An arginine, with a lysine next door, stands out among the largely hydrophobic strands that form this site on a bacterial DUF4288 domain-containing protein. The binder is a mostly helical miniprotein of 94 residues.

Target sequence: MKWFAVHIIMYVKFKEKGQDHYPIWENIVLFRAKSVLSASKKAKKYAQQEEGDSSGTFTWENKPAKWVFAGIRKIVKCQEENEQPTNGTELTYSEFSVSNKSSLNKLVQGKKVTITLVD

Starting binder sequence: MRRRRFRYDRLKRLLEQVMSEEEADELIEALRRAAREGASFEELAAIVRAFFLRVLERNGRKDKTFTIDEYDDIQDVFLQVLLQILRLFAAENS

Backbone model:
Amino acid sequence: MKWFAVHIIMYVKFKEKGQDHYPIWENIVLFRAKSVLSASKKAKKYAQQEEGDSSGTFTWENKPAKWVFAGIRKIVKCQEENEQPTNGTELTYSEFSVSNKSSLNKLVQGKKVTITLVD
Amino acid sequence: MRRRRFRYDRLKRLLEQVMSEEEADELIEALRRAAREGASFEELAAIVRAFFLRVLERNGRKDKTFTIDEYDDIQDVFLQVLLQILRLFAAENS
């Protein structure tokens, strides 16, 4: 069993049509697993539980919205066998945006993409 | 003792990849002070994140844009710092 830091990409999906920017929350979370594949599976389940709109009350920029799991863009195997972290420990997060759906897909696929920092 | 000294030396070397020695010392001192006052890992991580954002701002384009590769070069350093803090935190609690 090893520790893996998984870079989980969540984005804000506005309920109105014609979304022209994609707010991103990159959540970096620790999982204990035997393999990258197992860590990815655990991270997907964790991310799917984070999707939602708080029973329809969630807004972003004063617009109705929901969090959607876009994918895992990176997994880092940690060399330490320390038992202090627990499974699902959120290490840190990052906030930025991409301009369109194509850029979101590139971000998740690990392709070259430009991101914009949030104020 | 020796484990604490070793860990702080590693933190400084990591940080100097993306900031000056003076700024690295500033961050390390902020972490030492917070830890002495009983800060949680979450509180220490927030301090690290604040410096990460400062480095990003300093290295960003005027319109606050980065390629993901440029962003990763900086983020990877701060991720390793957070992992080292976890080790320091765990060792002091054992």
């Amino acid at each position: 069993m090893k520790w893996f830091a998984v870079h989980i990409i969540m984005y804000v999906k506005f309920k109105e049509k014609g979304q022209d920017h994609y707010p991103i929350w990159e959540n970096i979370v620790l999982f204990r697993a035997k393999s990258v594949l197992s860590a990815s599976k655990k991270a997907k389940k964790y991310a799917q539980q984070e999707e939602g709109d708080s029973s329809g009350t969630f807004t972003w920029e004063n617009k109705p919205a929901k969090w959607v799991f876009a994918g895992i863009r990176k997994i880092v195997k940690c060399q330490e066998e320390n038992e202090q972290p627990t499974n699902g420990t959120e290490l840190t997060y990052s906030e930025f945006s991409v301009s369109n759906k194509s850029s979101l897909n590139k971000l998740v696929q690990g392709k070259k993409v430009t991101i914009t920092l949030v104020d | 003792m020796r484990r604490r000294r070793f860990r702080y030396d590693r933190l400084k070397r990591l940080l100097e990849q993306v900031m000056s020695e003076e700024e690295a010392d500033e961050l390390i001192e902020a972490l030492r002070r917070a830890a002495r006052e009983g800060a949680s890992f979450e509180e220490l991580a927030a301090i690290v994140r604040a410096f990460f954002l400062r480095v990003l701002e300093r290295n960003g384009r005027k319109d606050k844009t980065f390629t993901i590769d440029e962003y990763d070069d900086i983020q990877d350093v701060f991720l390793q710092v957070l992992l080292q803090i976890l080790r320091l935190f765990a060792a002091e609690n054992s």

The structures and binding effects described here all come from computation, not experiment.

That arginine is target R73, and its neighbor is K74. The binder initially lays its fourth helix across them and pairs a short strand with the target stretch from V113 to L117. Each design edits the parent sequence, meaning the best binder so far, and is compared with it.

Q: What happens with A45→F in the third helix and I68→Y at the start of the fourth?

A: The pair is predicted to destabilize the complex severely. In the parent sequence, A45 grazes target L91, while I68 nestles against target R73, L107, V113 and I115. Two aromatic rings may be too bulky here, but the variant cannot be placed reliably on the target, so crowding is only a guess.

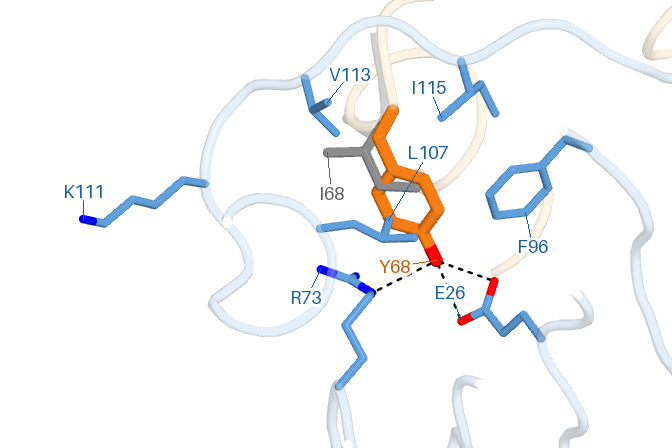
I68→Y is shown near target R73, L107, V113 and I115, with the old side chain gray, the new one orange and target residues blue. In every panel, a dashed line is a polar contact in that particular model; the text goes by what most predictions agree on, which may be fewer bonds.

Q: How does the fourth helix respond to D72→P, Q75→R, L79→R and L83→Q?

A: Predicted binding is greatly reduced, and no dependable bound arrangement emerges. D72 originally forms salt bridges with target R73 and K74, Q75 hydrogen-bonds to target E26, R73 and S94, and both leucines rest on target L91. Proline tends to disrupt helices, arginines could repel the target's positive pair, and polar groups suit a leucine surface poorly. Any of these might contribute.

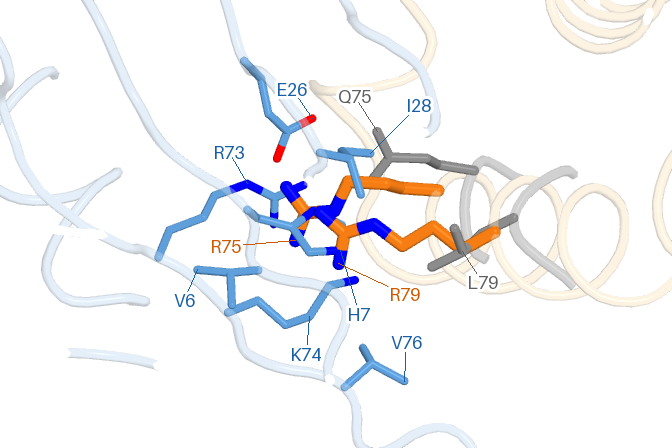
Q75→R and L79→R are overlaid on the parent's pose near target E26, I28, R73 and K74.

Q: What about L79→F together with N93→Y, in the binder's tail?

A: These edits are predicted to destabilize the complex. L79 lies against target L91, and N93 only brushes target Q84. The larger ring at 79 may fit badly, though the variant's position is too uncertain to tell which edit matters.

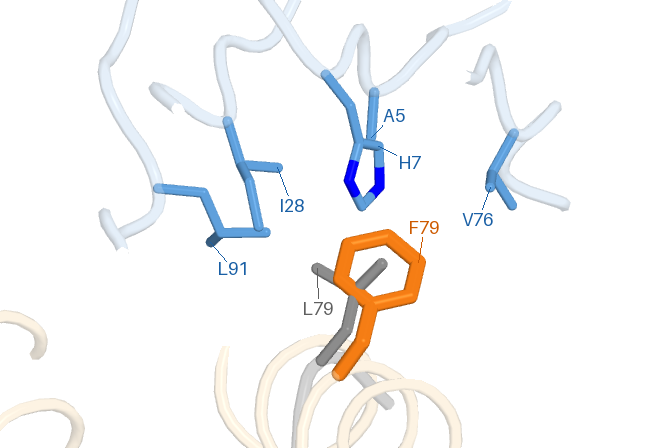
L79→F is drawn with target A5, H7, I28, V76 and L91.

Q: What do D72→A and F89→I, both in the fourth helix, do?

A: Predicted binding is reduced. Alanine cannot make the salt bridges that D72 forms with target R73 and K74, whereas F89 has no persistent target contact to lose. The missing charge is thus the likelier cause, but it is not tested alone, and the model finds no trustworthy placement.

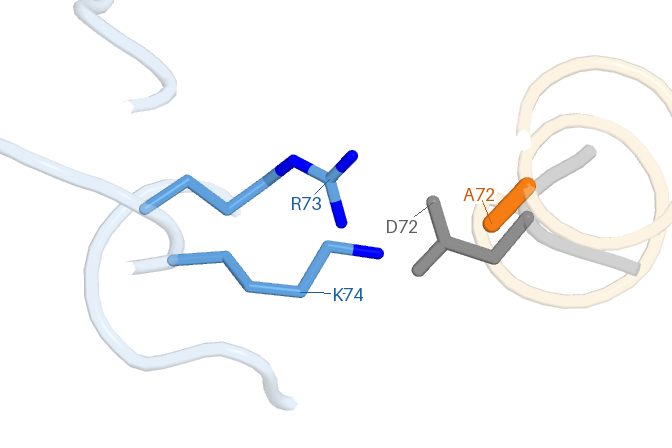
D72→A appears beside target R73 and K74.

Q: How does a design with E23→D, E57→K, F66→L and R87→N fare?

A: The combination is predicted to stabilize the complex and becomes the parent sequence. On the binder's strand, L66 keeps the backbone hydrogen bond to target I115 and the packing on target L117, so an aromatic ring seems unnecessary. K57, in the third helix, now just reaches target L117. Position 87 trades a glancing contact with target E80 for one with N82, and position 23 stays off the interface.

Elsewhere, binder Y71 gains a hydrogen bond to target E26 but leaves L117, binder R49 loses its hydrogen bond to target Y93, and binder I68 leaves target I115. These mixed shifts do not single out a cause.

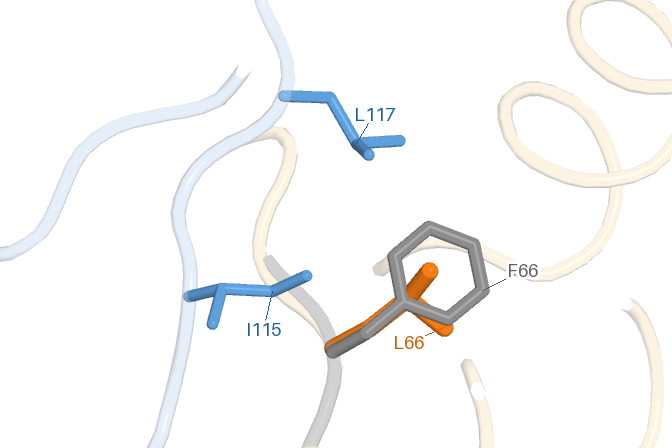
F66→L is shown against target I115 and L117.

Q: What is the effect of K57→M alone?

A: Predicted binding is essentially unchanged, and K57 stays. Where lysine skims target L117, methionine settles against both L117 and D119. Added contact at this edge of the interface apparently brings little net benefit.

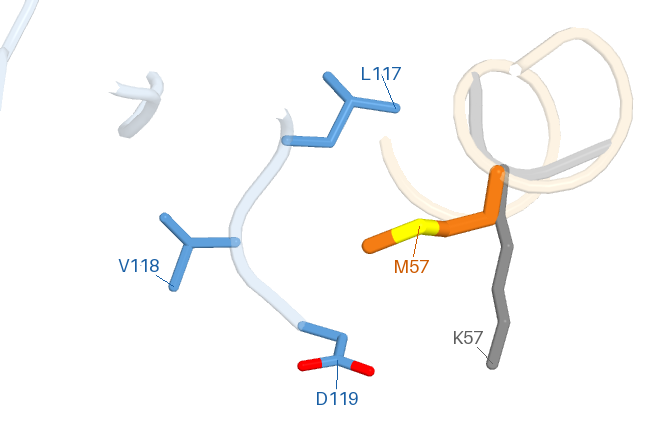
K57→M is drawn near target L117, V118 and D119.

Q: What follows from I68→T and D76→W in the fourth helix?

A: Predicted binding stays about level, so neither edit is kept. T68 gives up packing on target R73 and L107, retains its contacts with target V113, and adds side-chain hydrogen bonds to the backbone of target K111 and V113. W76 exchanges a salt bridge with target K74 for packing on V76. Binder T67 and D69 also meet target K112. Gains and losses may cancel, suggesting that these positions accept more than one chemistry.

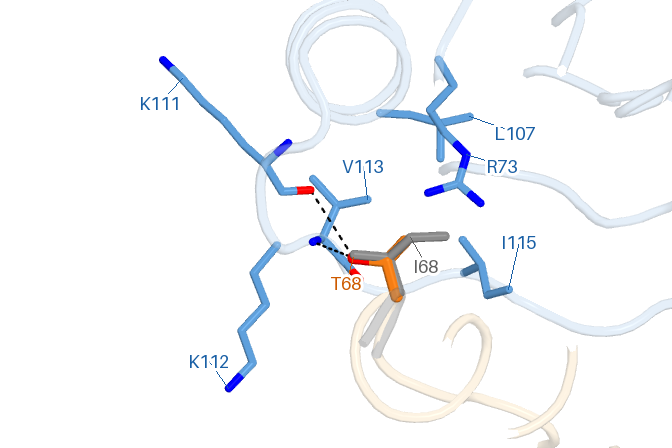
I68→T is shown among target R73, L107, K111 and V113.

Q: What about D76→N with L86→V, farther along the same helix?

A: Together they are predicted to destabilize the complex. Neutral N76 makes a hydrogen bond to target K74 in place of the salt bridge, and V86 rests on target P85 as leucine does. Binder R49 regains its hydrogen bond to target Y93, while binder K64 stops packing on target D119. Losing the charge without gaining tryptophan's packing may be costly, as may valine's weak preference for helices.

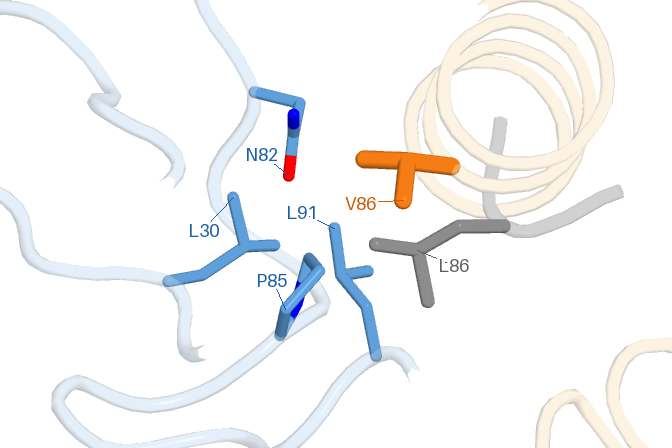
L86→V appears with target L30, N82, P85 and L91.

Q: What does K64→L do in the loop leading into the binder's strand?

A: Predicted binding is improved, and L64 joins the parent sequence. Leucine preserves the backbone hydrogen bond to target L117 and the packing on D119, but gives up the salt bridge to D119. An exposed ion pair at a chain end may be worth little, and a less flexible side chain might steady the loop. The contacts alone do not account for the gain.

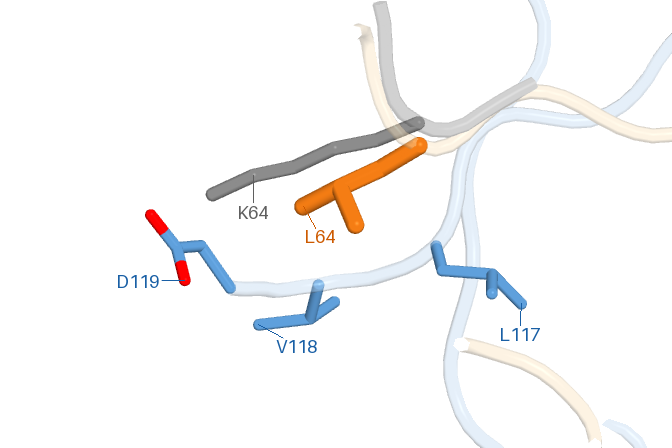
K64→L is drawn beside target L117, V118 and D119.

Q: How do L66→Y, Y71→F, D72→E and L82→V work together?

A: The set is predicted to destabilize the complex strongly. Y66 keeps its contacts with target I115 and L117, and E72 still pairs with target R73 and K74. F71 loses hydrogen bonds to target E26 and S94 but packs on S94, F96, I115 and L117. V82 shifts from target T92 to L91. Meanwhile, binder Q75 loses a hydrogen bond to target H7, and binder L79 leaves target A5 and V76. The helix may sit differently, but with so much preserved, the size of the drop is unexplained.

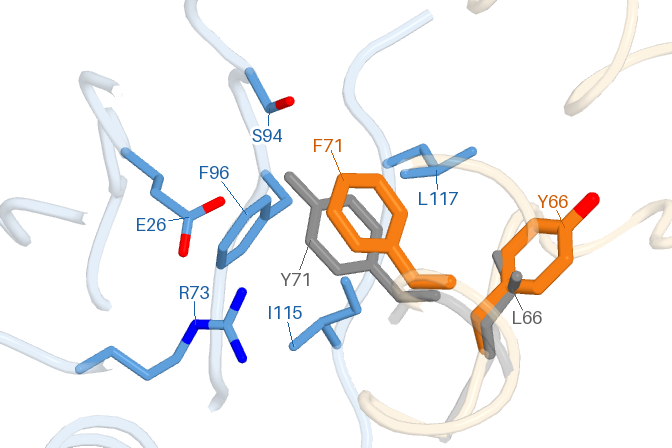
Y71→F and L66→Y are shown with target E26, S94, F96, I115 and L117.

Q: What comes of A45→G and F52→Y in the third helix, plus Q75→N and L79→F in the fourth?

A: Predicted binding is sharply reduced, with no credible bound structure. A45 and F52 make only light contact with target L91 and S94, respectively. Q75, however, hydrogen-bonds to target H7, E26, R73 and K74, and L79 sits on target A5 and V76. Asparagine may be too short for that network, phenylalanine too large for its space, or glycine too flexible for the helix.

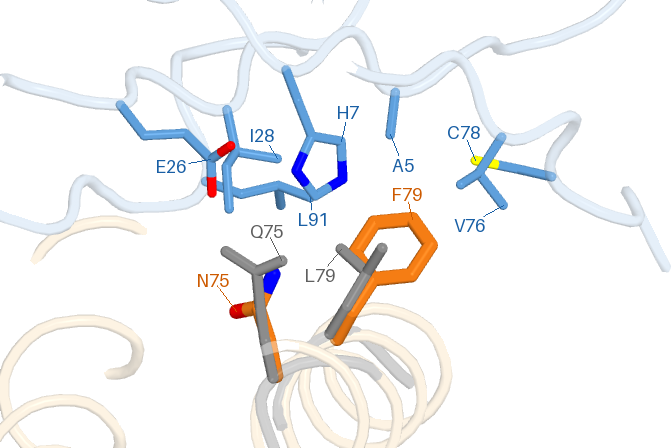
L79→F and Q75→N appear near target A5, H7, E26, I28 and V76.

Q: What happens when Y71→F is paired with L86→A?

A: This pair is predicted to stabilize the complex, and both edits carry forward. F71 gives up the hydrogen bonds to target E26 and S94, yet packs on S94, F96 and I115, a largely nonpolar patch suited to a plain ring. A86 touches target P85 only lightly, while binder L83 gains target L91 and binder A90 gains P85. Binder L79 again leaves target A5 and V76. The smaller alanine may let the helix end settle closer. Neither edit is isolated, but F71 is evidently acceptable in this setting.

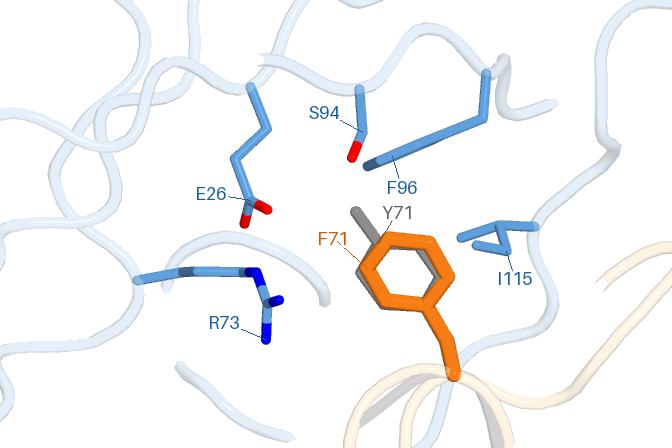
Y71→F is drawn among target E26, R73, S94, F96 and I115.

Q: What does L79→V do by itself?

A: Predicted binding is reduced. Leucine lightly contacts target H7, I28, V76 and L91, whereas the shorter valine reaches only I28 and L91. Binder A90 also loses target P85, and new contacts from binder R49, L82 and L83 do not compensate. Leucine's reach and helix preference probably both matter.

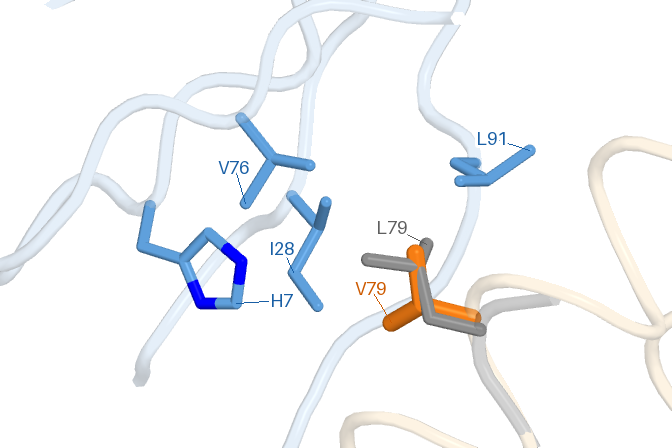
L79→V is shown with target H7, I28, V76 and L91.

Q: How does L56→M, in the third helix, fare?

A: The edit is predicted to destabilize the complex. Both side chains lie against target L117, and binder A86 even gains packing on target P85, so the contacts offer no explanation. Flexible methionine may fill the space less snugly than branched leucine.

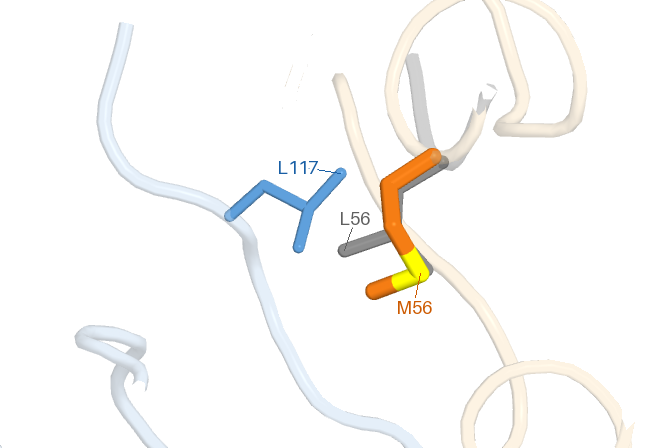
L56→M appears next to target L117.

Q: What about F6→I near the binder's N-terminus and L82→A in the fourth helix?

A: Predicted binding is improved, making this the parent sequence. Position 6 has no lasting target contact before or after. L82 leans on target T92, whereas A82 rests on L91, and neighboring binder L83 gains target L30. A small side chain may let the helix nestle in, although I6 could also act through the binder's fold.

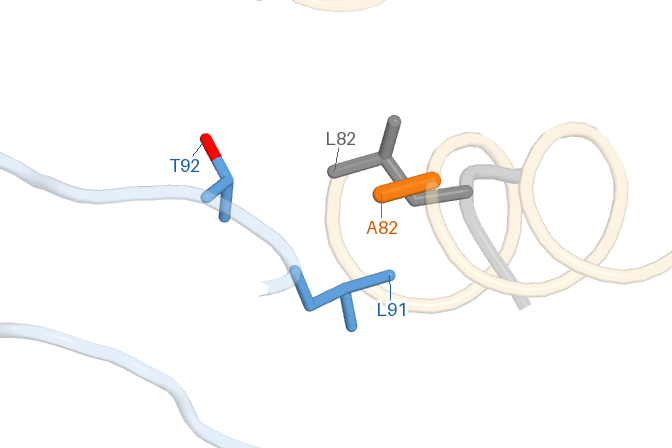
L82→A is drawn beside target L91 and T92.

Q: What results from M1→G combined with L56→M?

A: Predicted binding is much reduced. Position 1 remains away from the target, and M56 contacts target L117 as leucine does. Binder F41, L79 and L83 lose packing on target L91, I28 and L30, respectively, despite new contacts from binder I68, Q75 and L79. The direction matches L56→M alone, but the larger drop could involve glycine or the changed parent sequence.

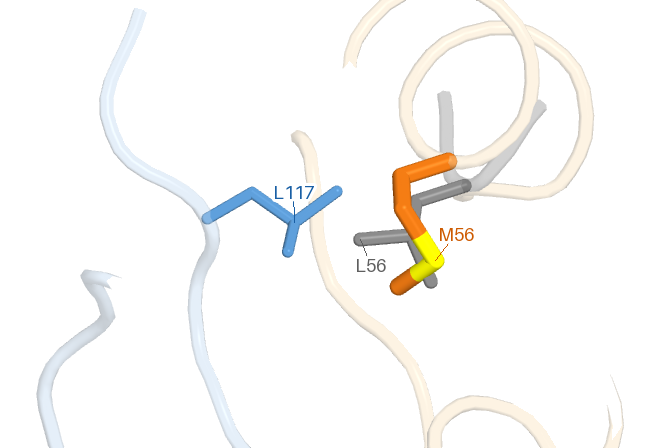
L56→M is shown against target L117.

The best design overall carries F6→I, E23→D, E57→K, K64→L, F66→L, Y71→F, L82→A, L86→A and R87→N. Its predicted binding is greatly improved over the start, and its interface is modelled with confidence.

Final binder sequence: MRRRRIRYDRLKRLLEQVMSEEDADELIEALRRAAREGASFEELAAIVRAFFLRVLKRNGRKDLTLTIDEFDDIQDVFLQVALQIANLFAAENS

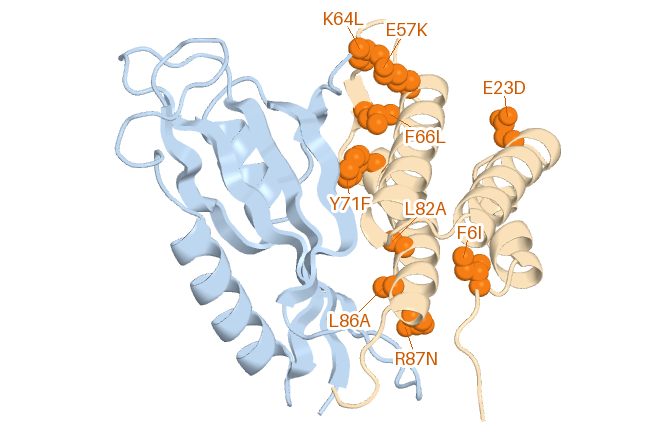
The whole final complex shows the target in pale blue, the binder in pale orange and side chains that differ from the start as orange spheres.

For this target, the predictions favor a short paired strand beside a closely seated helix. Binder positions 64, 66 and 68 make backbone hydrogen bonds to target L117, I115 and V113. Leucine suits 56, 64 and 66 around target L117. Isoleucine at 68, or possibly threonine, fits against target V113, and phenylalanine at 71 covers target F96 and I115.

In the polar center, the predictions favor keeping aspartates at 72 and 76 opposite target R73 and K74, with glutamine at 75 reaching target E26 and R73. Farther along, leucines at 79 and 83 cover target I28, L30, V76, C78 and L91, while alanines at 82 and 86 lie close to target L91 and P85.

The clearest edits to avoid are valine at 79 and methionine at 56, each predicted to weaken binding on its own. Aromatic residues at 68 or 79, alanine or proline at 72, and arginines facing the target's positive pair also look unfavorable, though that evidence comes only from combined edits.